The target was methylmalonyl-CoA epimerase (methylmalonyl-CoA/ethylmalonyl-CoA epimerase) from Chloroflexota.

Target sequence: MTPPSDAARIAHEHRLGRIHHVALVVRDLEGALGFYRDILGLPVELVQAIPEDRVTIAFLPVDDTKIELVQPTDDMTGVARFLASKGEGFHHICFEVPHLADTLTRLAIDGVELIDSVPRKGAEGPVAFLHPRSCRGVLVELIEAPGGPSWGALGY

Starting minibinder sequence: MKSDEEEFFDLQKKAYDLAKENGLSPLNALFTLMYFTDDLEALKEFLEIGDVDKYFEIQEKRR

Folding the sequences together gives this model.
């Protein structure tokens, strides 16, 4: 038996995991919940104001992933300004990875443009964003799976 | 020396950094970056003005 090539082994070890969440920006959270919760029947796990981001968010689980609805709390934020120009809709998708720092290093070597070149602390774990130019215009977030090495390094 | 693509990427990253320097949270800076991902002319103007609130006040007056 021939062991996998180094490229195949590396790809397996750093393979993207599940979709962690899909983030949607909305003007009116209660109106959006009227559609996603009341018409589409999605449960609501959490509705929470996040003052440091000047947003209110809602998490709506779908199997092992979730929809994140994001509403600005005032008109003078990046979220509100985006909404005023681009409208409601999709903002980013987040994938889970086992080793975020190593994944970012590999992606950079492969020529992927990074917004975050190293993991940073996120509310649900270590995160980093890829530049949408490398992602066909999609803003892609990566989050490290629980127990990965960046959790300790970032003081979780 | 940077290629045109590397320059464009650098400018978009600078918009993110400028937003953070102007006090926006990382989330709001990401929304600011996404505001400019398809408009190089607007991106250059934003960076030349260098003040987030001033840039958007100007855009609001143009509407």
């Amino acid at each position: 038996m021939t062991p996998p090539s180094d490229a195949a082994r590396i790809a397996h070890e750093h393979r993207l995991g599940r979709i962690h969440h899909v983030a949607l920006v909305v003007r009116d959270l209660e109106g959006a919940l009227g559609f996603y919760r009341d018409i589409l029947g999605l449960p609501v796990e959490l509705v929470q104001a996040i003052p440091e981001d000047r947003v209110t968010i809602a998490f709506l689980p779908v199997d092992d992933t979730k929809i994140e609805l994001v509403q600005p709390t005032d008109d003078m934020t990046g979220v509100a300004r985006f909404l005023a120009s681009k409208g409601e809709g999709f903002h980013h998708i987040c994938f889970e990875v086992p080793h975020l720092a190593d994944t970012l290093t590999r992606l950079a070597i492969d020529g992927v443009e990074l917004i975050d070149s190293v993991p940073r602390k996120g509310a649900e774990g270590p995160v980093a964003f890829l530049h949408p130019r490398s992602c066909r215009g999609v803003l892609v977030e990566l989050i490290e799976a629980p127990g990965g090495p960046s959790w300790g390094a970032l003081g979780y | 020396m940077k290629s045109d693509e590397e320059e464009f990427f650098d400018l978009q990253k600078k918009a993110y950094d400028l937003a953070k320097e102007n006090g926006l949270s990382p989330l709001n800076a990401l929304f600011t970056l996404m505001y400019f991902t398809d408009d190089l002319e607007a991106l250059k103007e934003f960076l030349e003005i260098g003040d987030v609130d001033k840039y958007f006040e100007i855009q609001e007056k143009r509407r």

All structures and binding outcomes were computed predictions, not measurements.

## Step 1: F56D

Under F56D, the interface was predicted to become weaker than that of the starting design, which served as the reference until bettered. Binder Phe56, in helix 4, had rested against target Arg81, and the variant could not be placed reliably. Although aspartate complements arginine in charge, it apparently could not replace the broad aromatic surface.

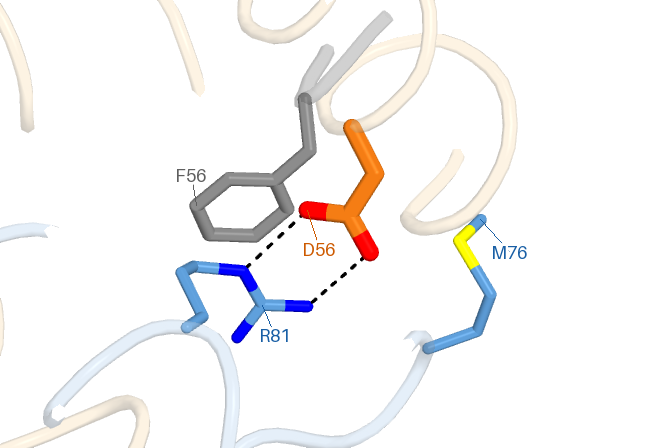
F56D near target Met76 and Arg81, with the old side chain in gray, the new one in orange and target residues in blue. Only one of the repeated predictions is pictured each time, with dashes for its possible hydrogen bonds; the text follows the consensus of the predictions, so the two can differ.

## Step 2: N28K

With N28K installed, the design was predicted to be a far inferior binder. Binder Asn28, in helix 2, had hydrogen-bonded to the backbone of target Asp53, Gly78 and Val79. No dependable binding mode emerged with lysine, which is longer and lacks the amide's ability to both donate and accept hydrogen bonds.

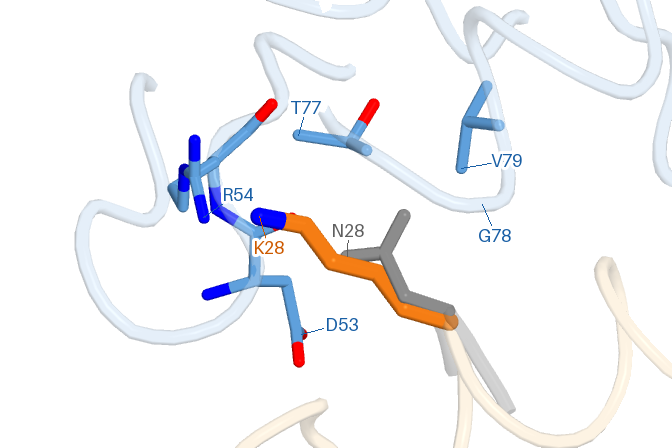
N28K, laid onto the earlier design's pose, beside target Asp53, Gly78 and Val79.

## Step 3: N28L

Predicted affinity for N28L was severely compromised. Leucine is close to asparagine in size, but its side chain cannot hydrogen-bond to the target backbone, and the variant's placement was uncertain. This suggested that the site needed suitable polar groups as well as a steric fit.

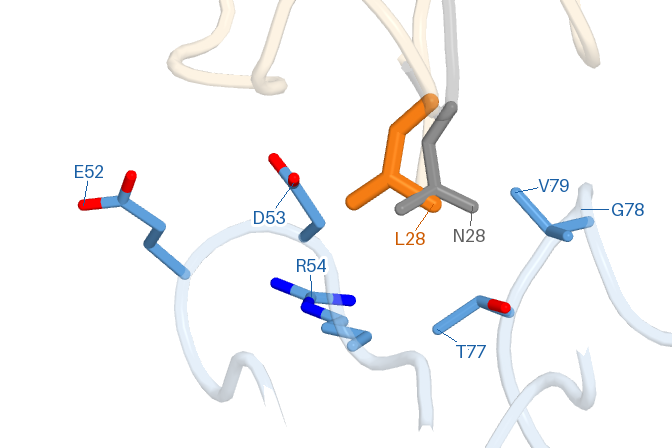
N28L beside target Asp53, Thr77, Gly78 and Val79.

## Step 4: F8Y and M34Y

Modelled binding by the F8Y/M34Y variant trailed far behind that of the reference. Binder Phe8, in helix 1, had made no persistent target contact, whereas Met34, in helix 2, had nestled among target Phe82, His91, Pro132 and Leu139. No convincing complex was obtained. A rigid tyrosine may have crowded the space that suited flexible methionine, but the two edits were not separated.

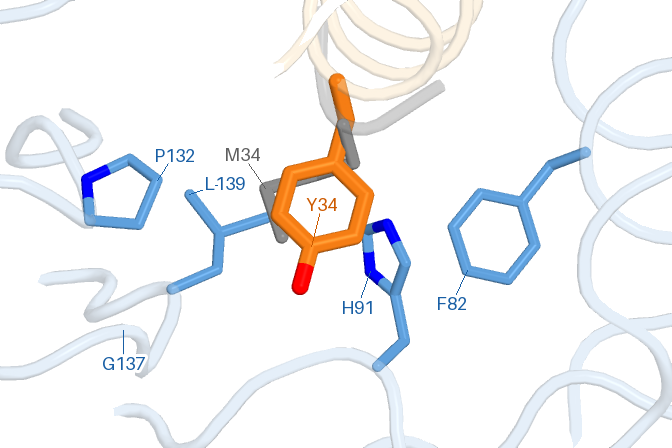
M34Y among target Phe82, His91, Pro132 and Leu139.

## Step 5: N28D and M34Y

The binder with N28D and M34Y was a much weaker predicted hit than the reference. Its position on the target was unresolved. Aspartate kept the shape of binder Asn28 but exchanged a hydrogen-bond donor for a negative charge, while tyrosine again added bulk at position 34. Either change, or both, could have been responsible.

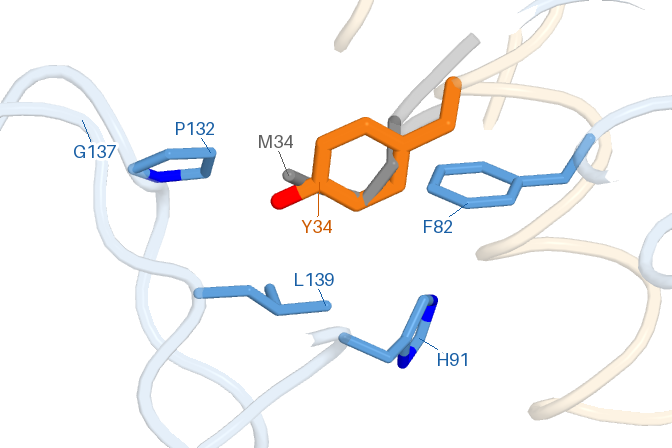
M34Y, from the N28D/M34Y variant, with target Phe82, His91, Pro132 and Leu139.

## Step 6: F31L

Under F31L, the modelled interface became much weaker. Binder Phe31, in helix 2, had occupied a largely nonpolar site formed by target Val25, Gly78, Val79, Phe82 and His91. The variant could not be docked with confidence. Leucine preserved hydrophobicity, so the size and flat shape of the ring probably mattered.

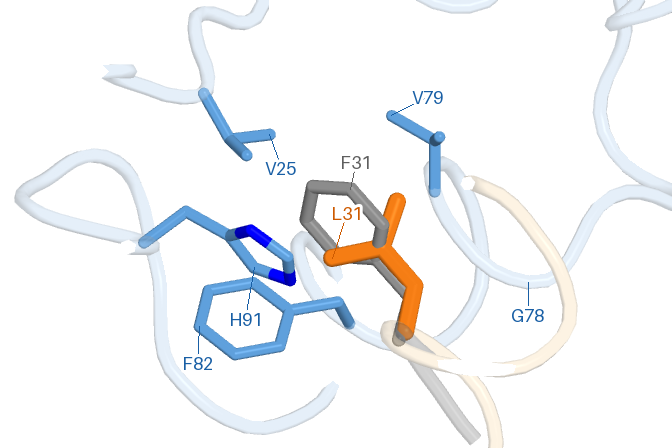
F31L among target Val25, Gly78, Val79, Phe82 and His91.

## Step 7: F9Y

With F9Y installed, the design was predicted to be a superior binder and became the reference. In helix 1, binder Phe9 had contacted only target His131. Tyr9 kept that contact, added a backbone hydrogen bond with His131 and also lay against target Pro132 and Arg133. An aromatic ring with a polar tip seemed well matched to this partly polar surface.

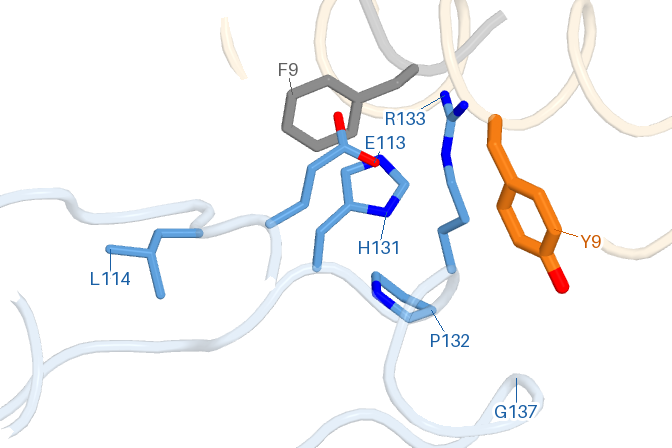
F9Y beside target His131, Pro132 and Arg133.

## Step 8: D10K

Predicted affinity for D10K was compromised. In the reference, binder Asp10 in helix 1 formed a salt bridge with target Arg133, whereas Lys10 found no lasting partner. Binder Tyr9 also lost contact with target Pro132, although binder Leu30 reached target Ile115. Replacing an attractive pair with like charges plausibly explained the decline.

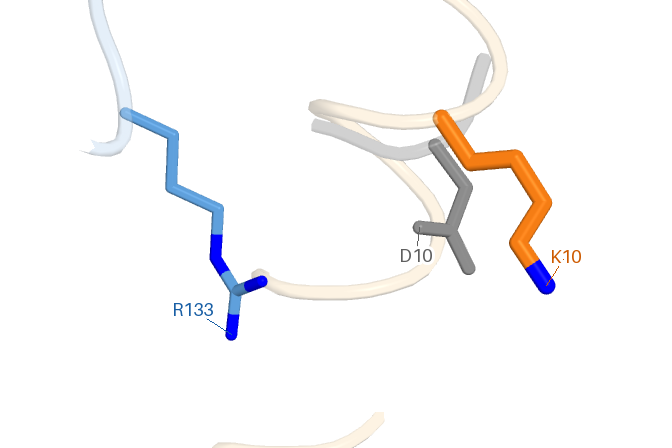
D10K beside target Arg133.

## Step 9: Y16Q

Computed binding by the Y16Q variant fell far short of that of the reference. Binder Tyr16, in helix 1, had leaned on target Ile115, and no reliable arrangement was found with glutamine. A smaller, polar amide was probably a poor cover for this hydrophobic loop residue.

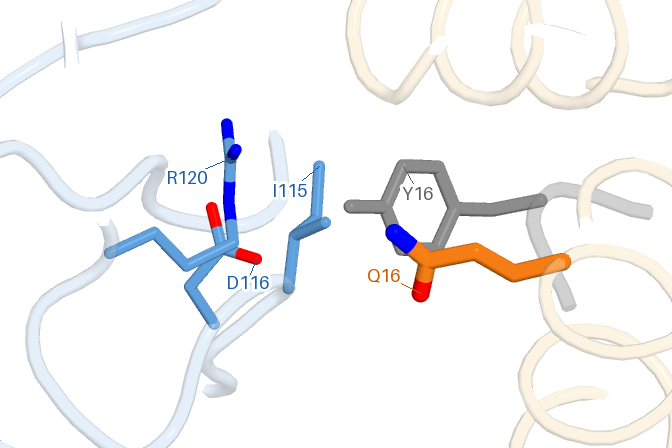
Y16Q near target Ile115, Asp116 and Arg120.

## Step 10: D53E

The binder with D53E was a predicted hit comparable to the reference, and the edit was not retained. Binder Asp53, in helix 4, had formed a salt bridge with target Arg81, and Glu53 did the same. The flexible side chains apparently absorbed the extra methylene group.

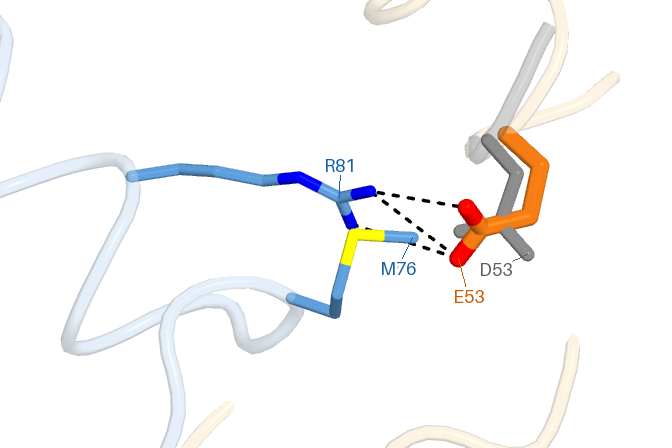
Binder edit D53E near target Met76 and Arg81.

## Step 11: L24Y

Under L24Y, the interface was predicted to become stronger, and the edit joined F9Y in the reference. Binder Leu24, in the loop before helix 2, had only grazed target Gly78. Tyr24 lay along target Thr77 and Gly78 and hydrogen-bonded to Arg81. Its longer reach and hydroxyl group probably gave it the advantage over leucine in this background.

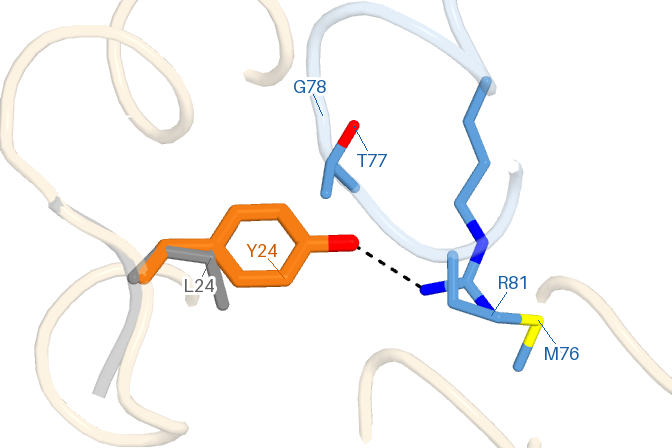
L24Y beside target Thr77, Gly78 and Arg81.

## Step 12: Y16E and Y24Q

With Y16E and Y24Q installed, the design was expected to be a far inferior binder. Binder Glu16 merely brushed target Ile115 and His131. Gln24 still met target Thr77 and hydrogen-bonded to the Gly78 backbone, but lacked the bond to Arg81. Target Ile115 also lost binder Leu33 as a partner while gaining Leu30. Poorer coverage of Ile115 would agree with step 9, although the share of each edit remained unknown.

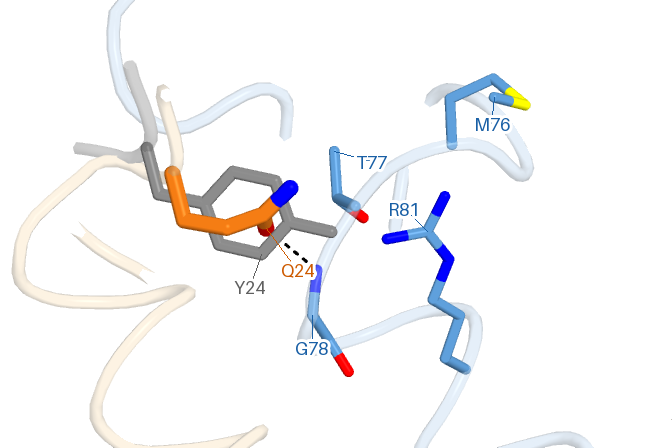
Y24Q beside target Thr77, Gly78 and Arg81.

## Step 13: K13S

Predicted affinity for K13S was essentially unaltered, and the reference kept lysine. Binder Lys13, in helix 1, had rested on target Ile115, while Ser13 instead hydrogen-bonded to target Glu113 and His131. Binder Gln12, Pro26 and Leu30 gained contacts with target His131, Arg120 and Ile115, respectively. The new interactions may simply have offset the loss of lysine's long aliphatic stem.

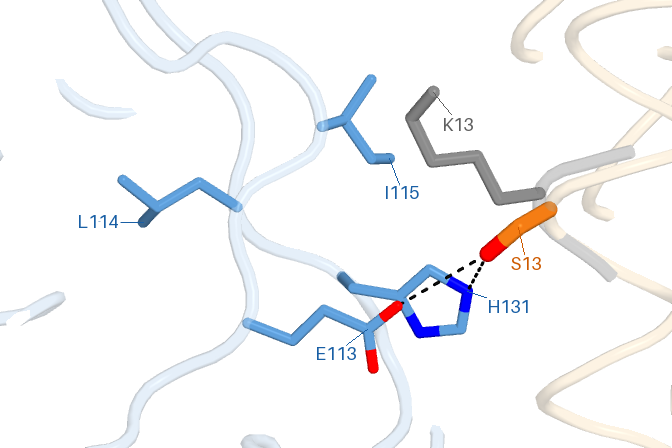
K13S near target Glu113, Ile115 and His131.

## Step 14: S25W

Modelled binding by the S25W variant lagged far behind that of the reference. Binder Ser25, in the loop leading into helix 2, had sat against target Asp53 and hydrogen-bonded to it. Trp25 met target Arg120 instead, and binder Tyr24 and Tyr35 lost their respective contacts with target Gly78 and Phe82. The bulky indole seemed both to sacrifice a polar anchor and to disturb the surrounding fit.

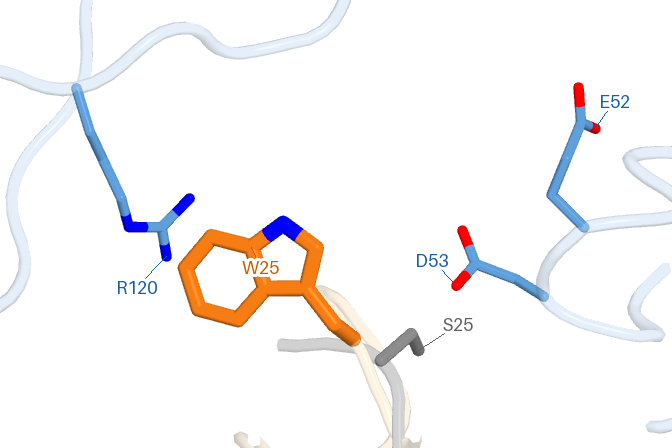
S25W near target Glu52, Asp53 and Arg120.

## Step 15: Y9F and M34G

The binder with Y9F and M34G was a much weaker predicted hit than the reference. It had no well-defined bound orientation. Y9F reversed the favorable edit of step 7, while M34G removed the side chain that had met target Phe82, His91 and Leu139. Glycine also tends to destabilize helices, so both edits could have contributed.

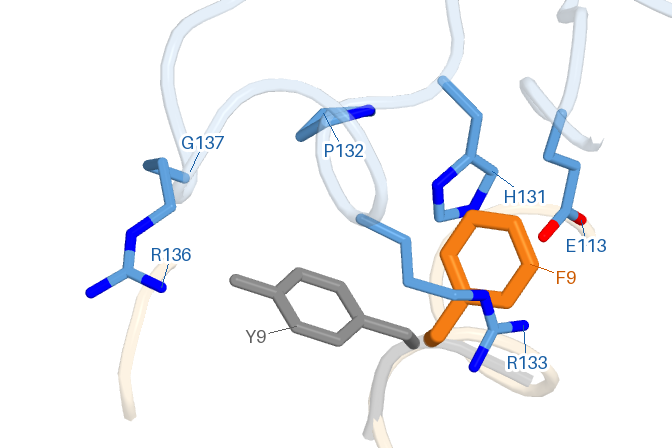
Y9F, with the variant laid onto the earlier design's pose, near target His131, Pro132 and Arg133.

## Step 16: Y24G and L33M

Under Y24G and L33M, the computed interface became stronger, and both edits entered the reference. Binder Gly24 gave up the tyrosine's contacts with target Thr77, Gly78 and Arg81, while Met33, in helix 2, touched target Ile115 and Pro132 as leucine had. Elsewhere, binder Gln12 met target Pro132, binder Pro26 met target Arg120, and binder Asn28 gained a hydrogen bond to target Thr77. A more flexible loop or a more adaptable side chain at position 33 may have let the binder settle differently, but neither edit was tested alone.

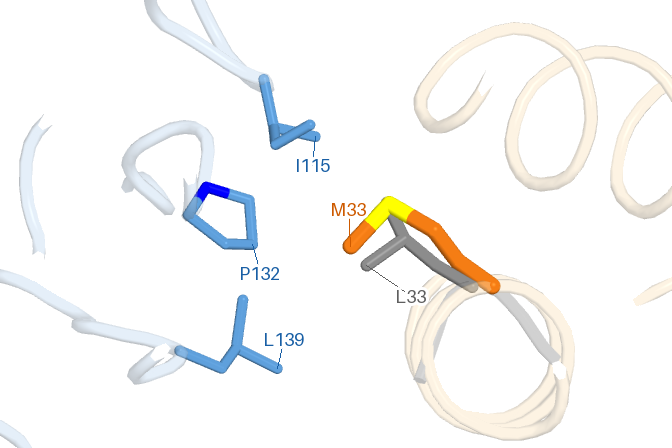
L33M near target Ile115, Pro132 and Leu139.

## Step 17: M34A

With M34A installed, the design was predicted to be a far inferior binder. Binder Ala34 still touched target Phe82 but no longer reached His91 or Leu139, and the neighboring binder Tyr35 lost its own contact with Phe82. Because alanine favors helices, unfilled space at the interface was a likelier cause than a weakened helix.

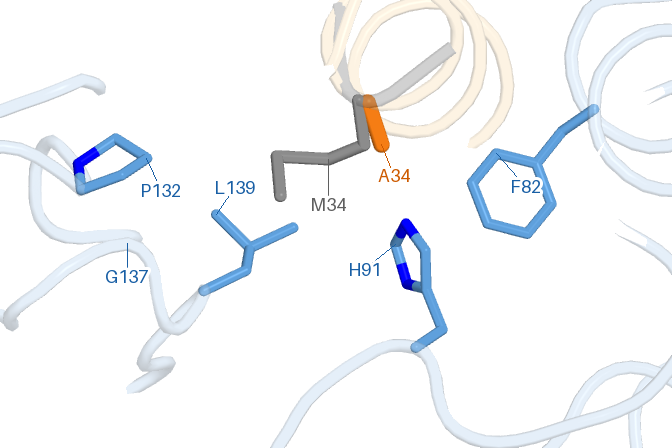
M34A among target Phe82, His91, Pro132 and Leu139.

## Step 18: F56D

Predicted affinity for F56D, now made in the updated reference, was severely compromised. Binder Asp56 formed a salt bridge with target Arg81 in place of the aromatic contact, but binder Asp53 lost its bridge to the same arginine. A new hydrogen bond from binder Thr32 to Arg81 and a contact between binder Met34 and target Pro132 did not compensate. The variant appeared to trade one ion pair for another while forfeiting the ring.

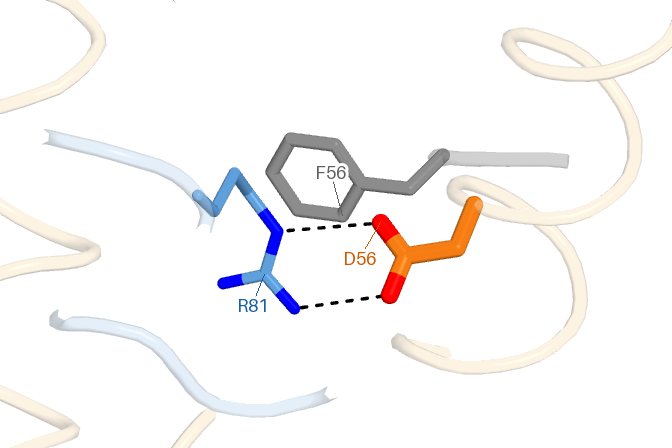
F56D beside target Arg81.

## Step 19: F56R

Computed binding by the F56R variant trailed that of the reference by a wide margin. No trustworthy complex emerged. The edit removed the binder's aromatic contact with target Arg81 and may have added charge repulsion. Since both charges fared poorly at position 56, loss of the ring was the simplest shared explanation.

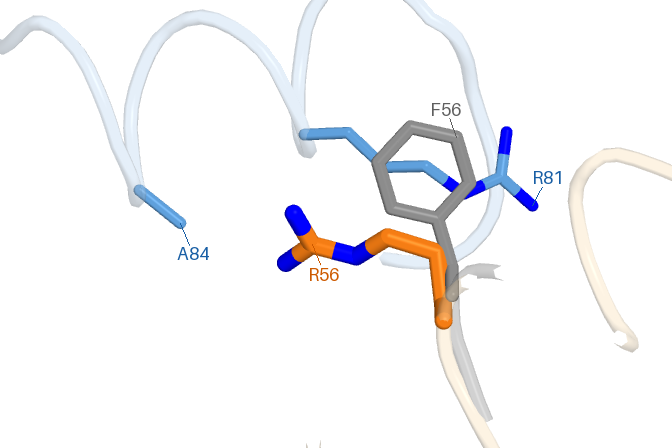
F56R near target Arg81 and Ala84.

## The resulting design and the target's preferences

The best design overall was that of step 16, which differed from the start by F9Y, L24G and L33M and was predicted to bind far better.

Final sequence: MKSDEEEFYDLQKKAYDLAKENGGSPLNALFTMMYFTDDLEALKEFLEIGDVDKYFEIQEKRR

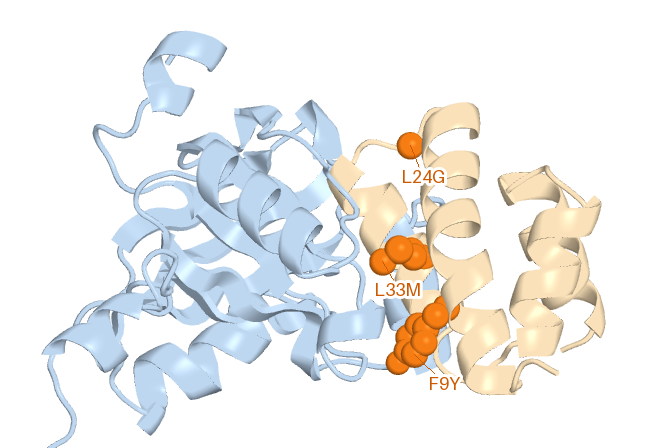
The whole final complex, with the target in pale blue, the binder in pale orange and the side chains that differ from the start as orange spheres.

The predictions favored an interface centered on binder helix 2. Position 28 called for asparagine's compact amide against the backbone of target Asp53, Gly78 and Val79. Position 31 preferred phenylalanine to leucine in the site bounded by target Val25, Val79, Phe82 and His91. Position 34 suited a long, flexible, nonpolar methionine reaching target Phe82, His91 and Leu139. In the preceding binder loop, a small hydrogen-bonding serine at position 25 suited target Asp53.

Along binder helix 1, the models favored Tyr9 against target His131, Pro132 and Arg133, an acidic residue at position 10 opposite Arg133, and Tyr16 over target Ile115. Position 13 accepted lysine or serine. Target Arg81 was best served by phenylalanine at binder position 56 together with either acidic residue at position 53. Tyrosine outperformed leucine at binder position 24, and Gly24 with Met33 did better still, though these were assessed only as a pair.

The predictions argued against replacing Asn28, shortening Met34, putting bulk at position 25, reversing the charge at position 10, or removing the binder's rings at positions 16, 31 and 56, even where a salt bridge was on offer in exchange.